# Binder mutations against a YaaR family protein

The target is a YaaR family protein from Bacillota.

Target sequence: MSKAGARRDGTLLKSRRRSTSAPAEPVFGEVLRAEQTPELDLETALREIEEYGRRLEQSPVLANLLRYKKKVGDLLRFVIERSYAVQESSSYDPQGRRRLFVLVETINQKLEALVQDFLAKHGPPLDLVSRLDEIRGLLLDLHI

Starting minibinder: SIFEEVLLEIFEALLDLYRGGADLNELEEAFAKYYAEYKKEYPESADLYTEEEFNAALNLLIYSVVDEVKEERAANQ

Computed backbone of the complex, before any changes:
Amino acid sequence: MSKAGARRDGTLLKSRRRSTSAPAEPVFGEVLRAEQTPELDLETALREIEEYGRRLEQSPVLANLLRYKKKVGDLLRFVIERSYAVQESSSYDPQGRRRLFVLVETINQKLEALVQDFLAKHGPPLDLVSRLDEIRGLLLDLHI
Amino acid sequence: SIFEEVLLEIFEALLDLYRGGADLNELEEAFAKYYAEYKKEYPESADLYTEEEFNAALNLLIYSVVDEVKEERAANQ
Repeated sequence: MSKAGARRDGTLLKSRRRSTSAPAEPVFGEVLRAEQTPELDLETALREIEEYGRRLEQSPVLANLLRYKKKVGDLLRFVIERSYAVQESSSYDPQGRRRLFVLVETINQKLEALVQDFLAKHGPPLDLVSRLDEIRGLLLDLHI
Repeated sequence: SIFEEVLLEIFEALLDLYRGGADLNELEEAFAKYYAEYKKEYPESADLYTEEEFNAALNLLIYSVVDEVKEERAANQ
């Protein structure tokens, strides 16, 4: 992982490393795991993102923004990786994938701008809530 | 980014120290040590940020640690 290694005891990585999933496991067990995991992970991830968003609005501090951004980033990575799996195993829609990449990049840009504003202003921007509402709308577009 | 991931890990470490009784000066010293380790391990990432951005991150993370504990105590009443 980007062993972002600033631990007080030098132990990195209680991090959730996404890389534990085995590549290209096409057996029946994989299908069962995929059905239970991807759909539940999407709904669970969106619910967690909403909870982190509410916490950030209640306590608008840098750590809560970083937590929110990380949860969103995890979902975006999952959605992108799922789009590659669809390309390999079913009908491929390059226009839909292009729109997905644009949407993901837009969300990333808005989150990066929030972090930059926190640093520059030494605190939350005045329009934090409206910018989080914009991101929420974009996240809902990932489902549709 | 690597910087943001490192900041979040530093935050968790500072939070543990504060819960264990560290004062704000000790948090600043710990941040400086963790940041030095970050600079050593990821020099290209660290070079993207100015001293002002580093100082803002320090102050904002320490404020986040204090806020987290305040919120925890309020929720446990």

All structures and effects described here are computational predictions, with no experimental confirmation.

## 1. Positions 53 and 67

The first mutant changes the binder's helix 3, E to I at position 53 and D to V at position 67, and predicted affinity is higher. E53 only grazes target Q116 and L119, whereas I53 rests against L119. V67, like the aspartate before it, meets target V61. Both mutations replace a charge beside a hydrophobic residue, which plausibly eases burial, though their shares cannot be separated.

As the binder resettles, its L60 reaches target F118, its L61 reaches target L62, and its L7 leaves target L66. This becomes the working design.

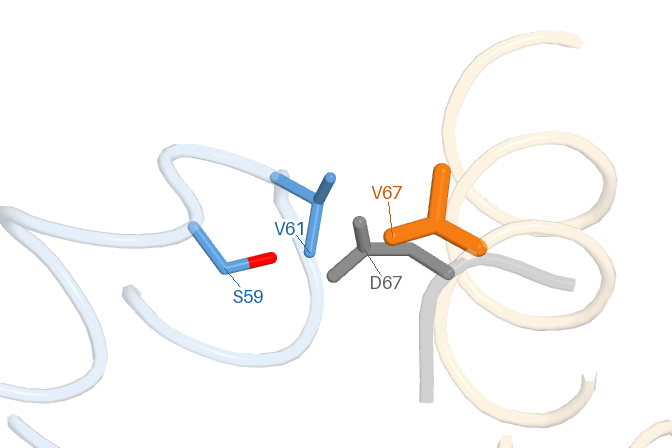
D to V at position 67 near target S59 and V61, with the old side chain gray, the new one orange and target residues blue. Dashes in these pictures mark polar contacts in a single prediction; only those that persist from model to model count as bonds in the text.

## 2. Positions 9 and 71

With E to D at both position 9 (helix 1) and position 71 (helix 3), predicted affinity is essentially unchanged. Position 9 loses its contact with target L13, while the shorter D71 still hydrogen-bonds to target S59. The working design stays.

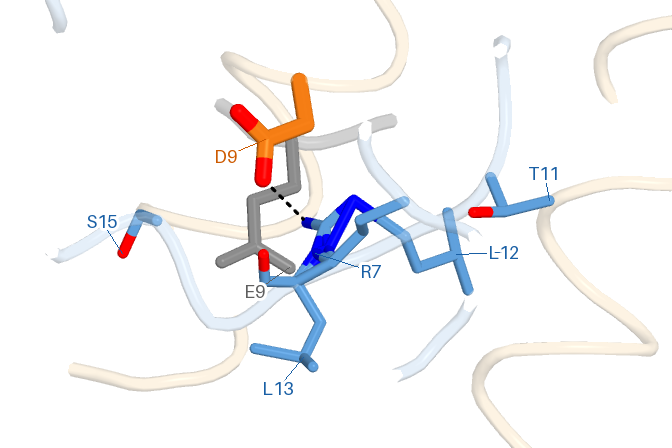
E to D at position 9, with target T11, L12 and L13.

## 3. Positions 40 and 56

K to E at position 40 and A to S at position 56 are neutral in the calculation. Position 40, in helix 2, makes no lasting target contact with either charge. In helix 3, S56 keeps alanine's contacts with target L119 and H122 and adds a hydrogen bond to the L119 backbone. That bond may merely repay the cost of taking a hydroxyl out of water. Neither mutation is kept.

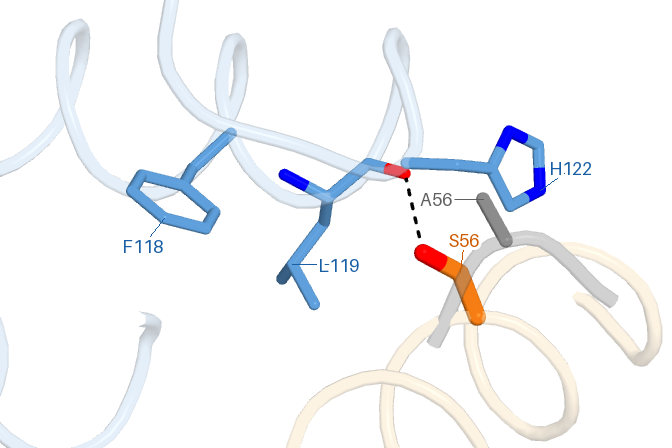
A to S at position 56, with target F118, L119 and H122.

## 4. Positions 15 and 60

L to Q at position 15 with L to Y at position 60 gives a large predicted loss, and no reliable binding arrangement emerges. In the working design, L15 of helix 1 only brushes target R67, but L60 nestles among target L62, F118, L119 and H122. A bulky, hydroxyl-bearing ring may not fit there, making Y60 the likelier cause. The mutant is discarded.

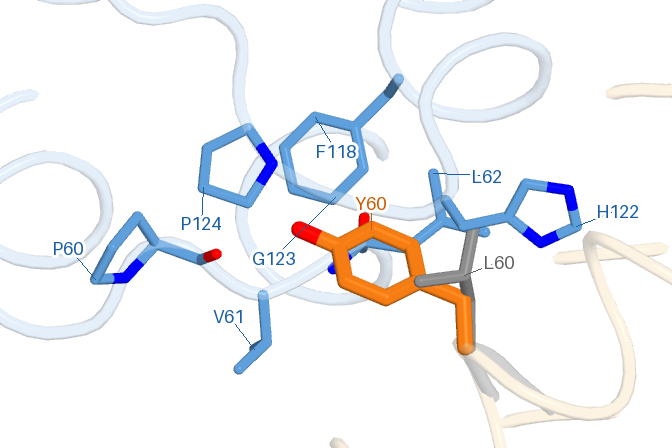
L to Y at position 60, overlaid on the earlier pose, with target L62, F118 and H122.

## 5. Positions 9 and 41

Combining E to V at position 9 with E to D at position 41 leaves predicted binding level. V9 gives up the contact with target L13, which again looks dispensable, and position 41 in helix 2 engages the target in neither form. The working design stands.

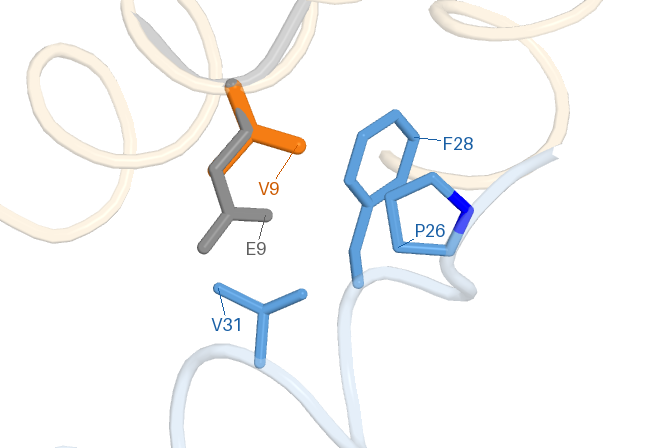
E to V at position 9, with the old binder overlaid on the new pose, near target P26, F28 and V31.

## 6. Positions 57 and 60

A to Y at position 57 and L to V at position 60, both in helix 3, are strongly disfavored by the calculation. Where A57 hardly reaches target L119, Y57 meets L62, V115 and L119. However, V60 loses target F118 and H122, and binder I53 slips off L119. Valine may be too short for its site, or the new ring may displace the helix. Both are dropped.

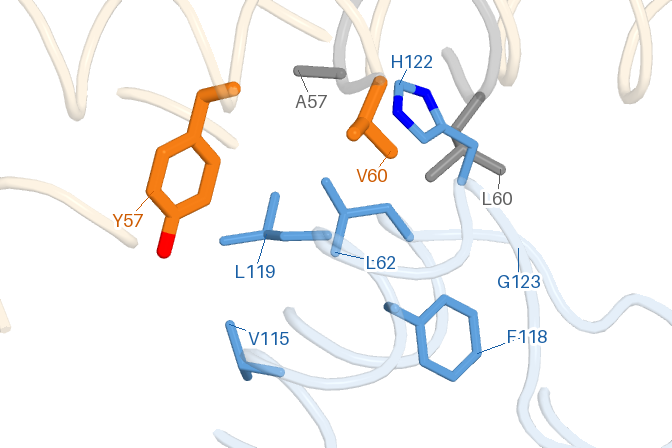
A to Y at position 57 and L to V at position 60, with target L62, V115, F118, L119 and H122.

## 7. Positions 37 and 42

The mutant carrying E to F at position 37 and Y to T at position 42 is on a par with the working design by the score. These sites, in helix 2 and the following loop, make no sustained target contact before or after. Binder I53 loses target L119 at no evident cost, so that contact may be secondary. Nothing is carried forward.

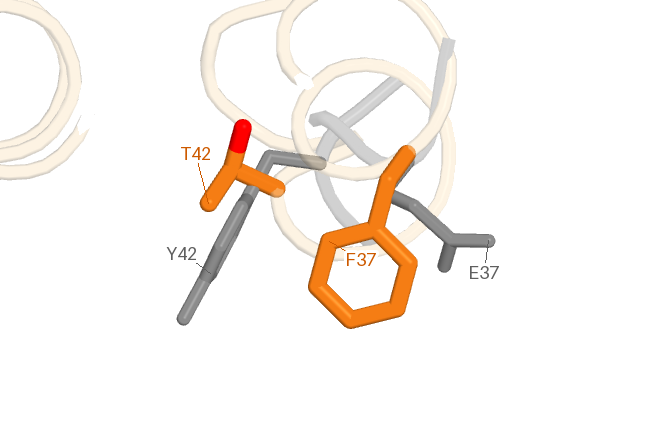
E to F at position 37 and Y to T at position 42, with the old binder overlaid on the new pose and no target residue close enough to draw.

## 8. Positions 11 and 37

F to Y at position 11, paired with E to R at position 37, has little effect on predicted affinity. F11 in helix 1 lies against target A63 and R67, while Y11 retains only A63. Position 37 stays out of contact. The added hydroxyl seems tolerated, but the working design remains.

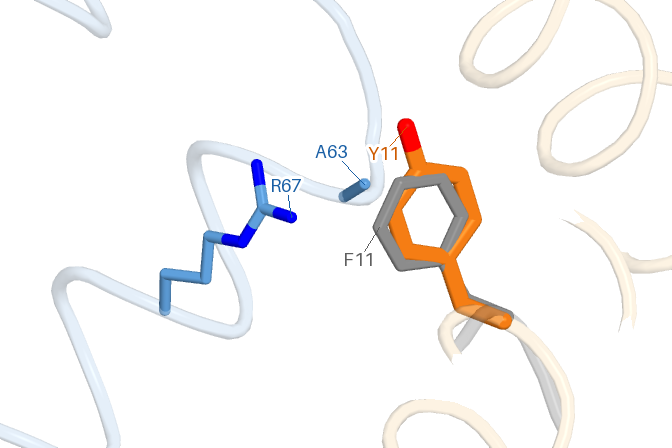
F to Y at position 11, with target A63 and R67.

## 9. Positions 4 and 68

E to Y at position 4 with E to W at position 68 is predicted to diminish binding sharply. E4 in helix 1 forms a salt bridge with target K69 and touches L66 and V115, although it sits near the like-charged E112. Y4 lies against K69, E112 and V115. In helix 3, W68 replaces a salt bridge to target R67 with simple packing, and binder F11 loses R67.

Lost charge pairing and added bulk could each contribute, and neither site is tested alone. The pair is set aside.

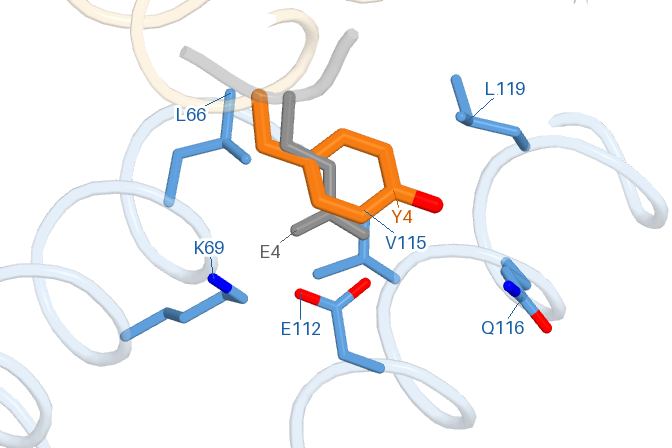
E to Y at position 4, with target L66, K69, E112 and V115.

## 10. Positions 41 and 42

Predicted affinity holds steady after E to W at position 41 and Y to H at position 42. Unlike the glutamate, W41 reaches target T11, while position 42 remains unengaged and binder I53 parts from target L119. The new contact brings no net benefit, and the mutant is not adopted.

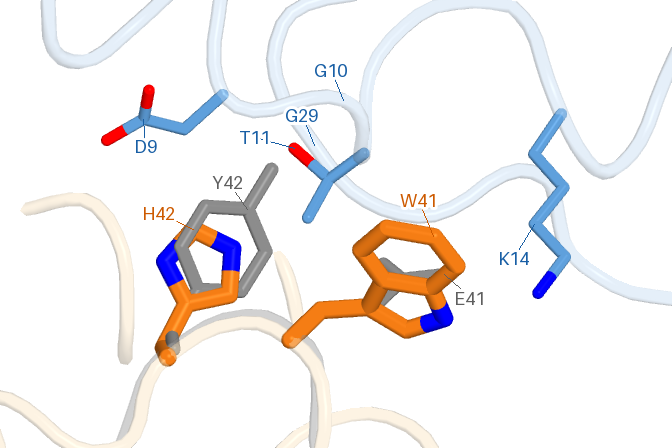
E to W at position 41 and Y to H at position 42, with the old binder overlaid on the new pose, near target G10, T11 and K14.

## 11. Positions 60 and 63

With L to V at position 60 and Y to A at position 63, the mutant is far inferior by the score. V60 keeps target L62 and H122 but loses F118 and L119. A63 no longer reaches target V61 as the tyrosine does, and binder L8 loses target R67. Trimming both side chains probably leaves helix 3 loosely seated. The working design is retained.

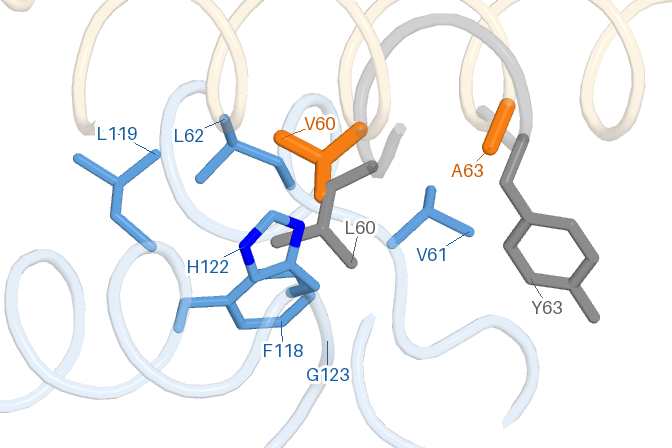
L to V at position 60 and Y to A at position 63, with target V61, L62, F118, L119 and H122.

## 12. Positions 9 and 64

E to Y at position 9 and S to F at position 64 bring a steep predicted loss, leaving no trustworthy model of the complex. S64 in helix 3 ordinarily fits against target V61 and A63 and hydrogen-bonds to the backbone of L62 and A63. Phenylalanine cannot make those side-chain bonds and needs much more room. Since position 9 tolerates other replacements, F64 is the stronger suspect. Neither is kept.

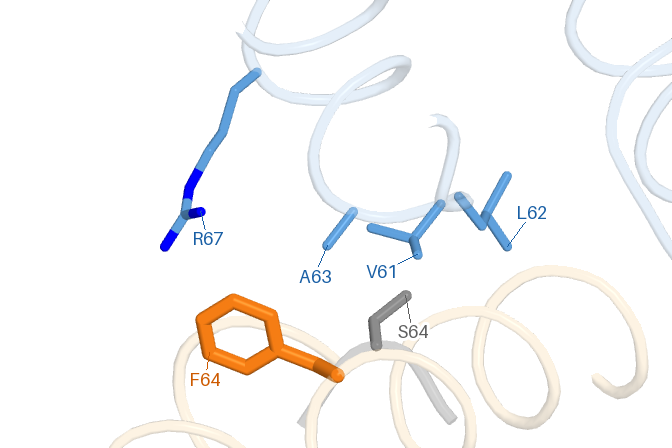
S to F at position 64, overlaid on the earlier pose, with target V61, L62, A63 and R67.

## 13. Positions 9 and 15

The calculation is indifferent to E to D at position 9 with L to I at position 15. D9 touches target L12 instead of L13, I15 loses leucine's glancing contact with target R67, and binder L7 regains target L66. These appear to be minor adjustments, and the working design stays.

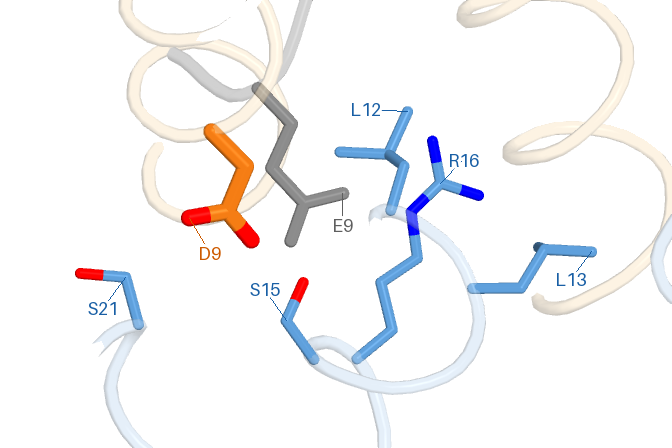
E to D at position 9, with target L12, L13 and R16.

## 14. Positions 8 and 11

For L to E at position 8 with F to Y at position 11, predicted affinity is much lower. L8 in helix 1 lies across target L66, R67 and K70, whereas E8 keeps only L66 and forms no salt bridge. Y11 again holds just target A63.

Because Y11 is tolerated in mutant 8, E8 is probably responsible. Arginine and lysine have long hydrocarbon stems, which may suit leucine better than an opposite charge. The mutant is rejected.

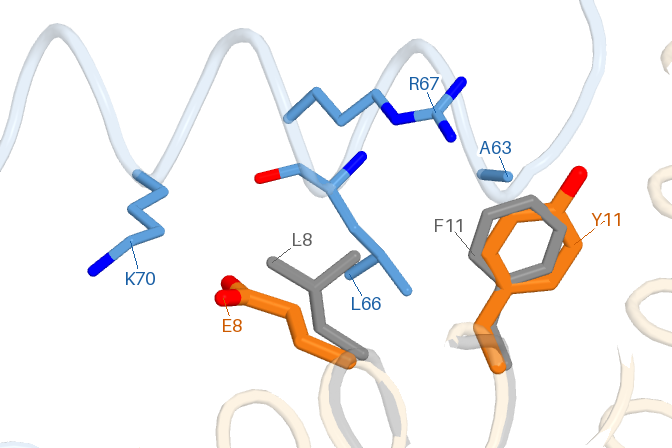
L to E at position 8 and F to Y at position 11, with the old binder overlaid on the new pose, beside target A63, L66, R67 and K70.

## 15. Positions 9 and 41

E to D at position 9 alongside E to Q at position 41 yields neither a predicted gain nor a loss. D9 lets go of target L13, and Q41, like E41, has no stable target partner. The working design is unaltered.

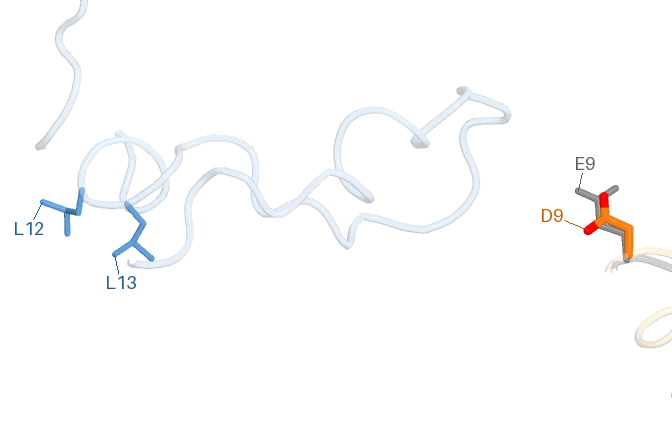
E to D at position 9, with target L12 and L13.

## 16. Positions 34 and 61

Y to F at position 34 and L to F at position 61 are heavily disfavored by the calculation. F34 in helix 2 acquires a contact with target L12, and F61 in helix 3 touches target L66 as well as L62. Binder F3 also reaches target L119. However, binder S64 loses its hydrogen bond to the target L62 backbone, and binder L8 loses target R67. The larger residue at 61 may pry the helices from their seats, although F34 cannot be excluded. Both are abandoned.

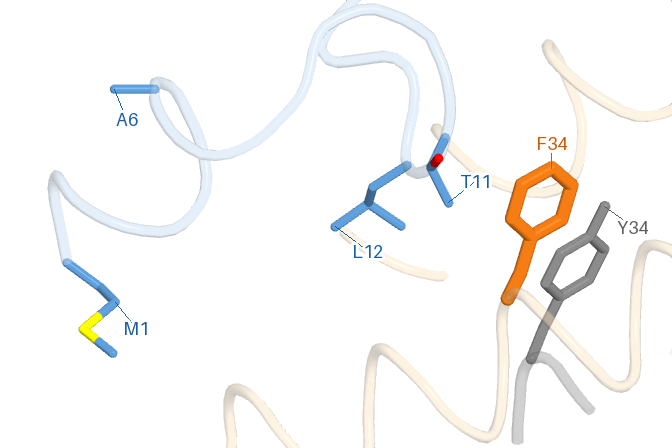
Y to F at position 34, with target A6, T11 and L12.

## 17. Positions 10 and 60

I to L at position 10 with L to Y at position 60 is predicted to diminish binding greatly, and the binder finds no dependable placement. I10 in helix 1 has no regular target contact to lose. The result echoes mutant 4, strengthening the inference that tyrosine fits poorly among target L62, F118, L119 and H122. The working design keeps L60.

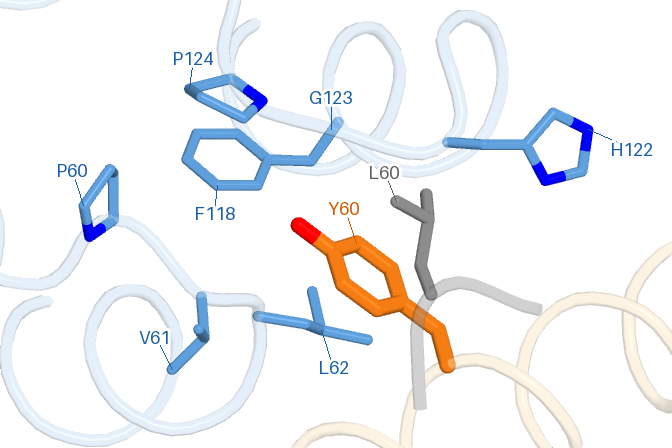
L to Y at position 60, with target L62, F118 and H122.

## 18. Positions 46 and 63

After A to E at position 46 and Y to E at position 63, predicted affinity is about the same. Position 46, in a loop, stays clear of the target, and E63 still leans on target V61. Binder I53 loses target L119 and binder L60 loses target F118 without evident penalty. Position 63 apparently needs no ring, but the mutant is not taken forward.

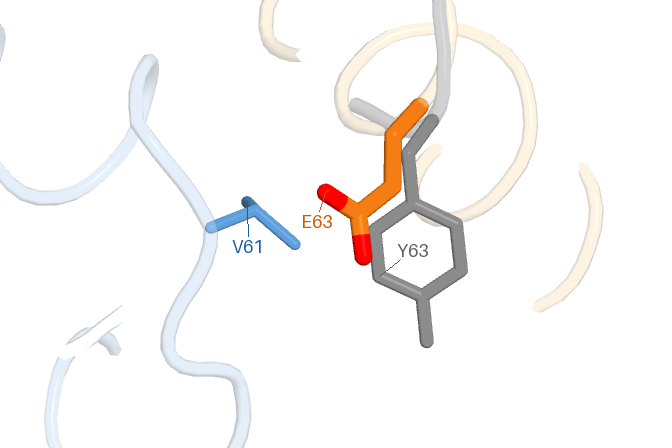
Y to E at position 63, with target V61.

## 19. Positions 4 and 6

E to S at position 4 and V to A at position 6, both in helix 1, are predicted to boost binding. S4 trades the salt bridge with target K69 for a hydrogen bond, gives up target L66 and V115, and removes a negative charge near target E112. Binder S1 now hydrogen-bonds to E112 through both backbone and side chain.

Relieved repulsion is a plausible explanation. Y4 also removes the charge in mutant 9, but is bulky and comes with W68. Position 6 contacts the target in neither form, though an indirect effect remains possible. This becomes the working design.

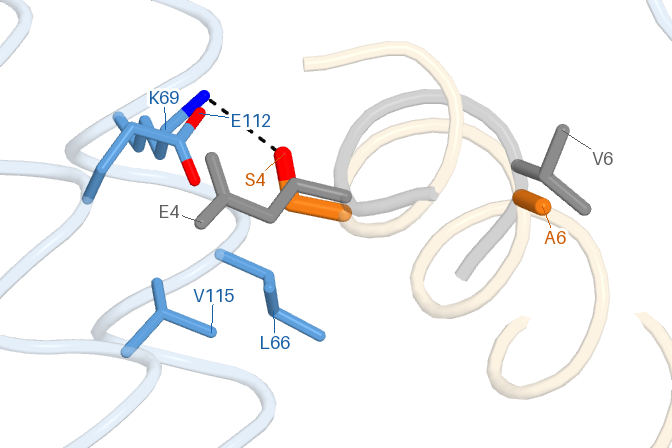
E to S at position 4 and V to A at position 6, with target L66, K69, E112 and V115.

## The resulting design

Mutant 19 is the best overall, superior to the start by the score and with a confidently modelled interface. It carries S4, A6, I53 and V67, although I53 is no longer among its steady contacts.

Final sequence: SIFSEALLEIFEALLDLYRGGADLNELEEAFAKYYAEYKKEYPESADLYTEEIFNAALNLLIYSVVVEVKEERAANQ

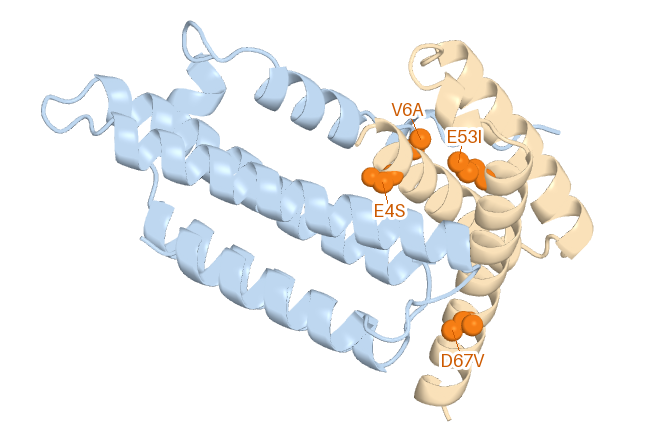
The final complex, with the target pale blue, the binder pale orange and side chains that differ from the start as orange spheres.

## What the target wants

The predictions favor an interface carried by binder helices 1 and 3, though paired mutations make individual assignments inferential. On helix 3, they favor leucine at 60 against target L62, F118, L119 and H122, leucine at 61 against target L62, and serine at 64 bonding to the target backbone. Position 56 accepts alanine or serine. Beside target V61, valine suits position 67, and tyrosine or glutamate suits 63.

On helix 1, they favor leucine at 8 across target L66, R67 and K70, and accept phenylalanine or tyrosine at 11. Small polar residues at 1 and 4 complement target E112 and K69. The final design also keeps the salt bridges from E12 and E68 to target R67, and the hydrogen bond from E71 to target S59.

The calculations argue against tyrosine or valine at 60, glutamate at 8 and phenylalanine at 64, and less specifically against large rings at 4, 57, 61 and 68. Changes at 9, 37, 40 to 42 and 46 offer no predicted gain. Extra contacts appear to count for little when they disturb the close fit of the two helices.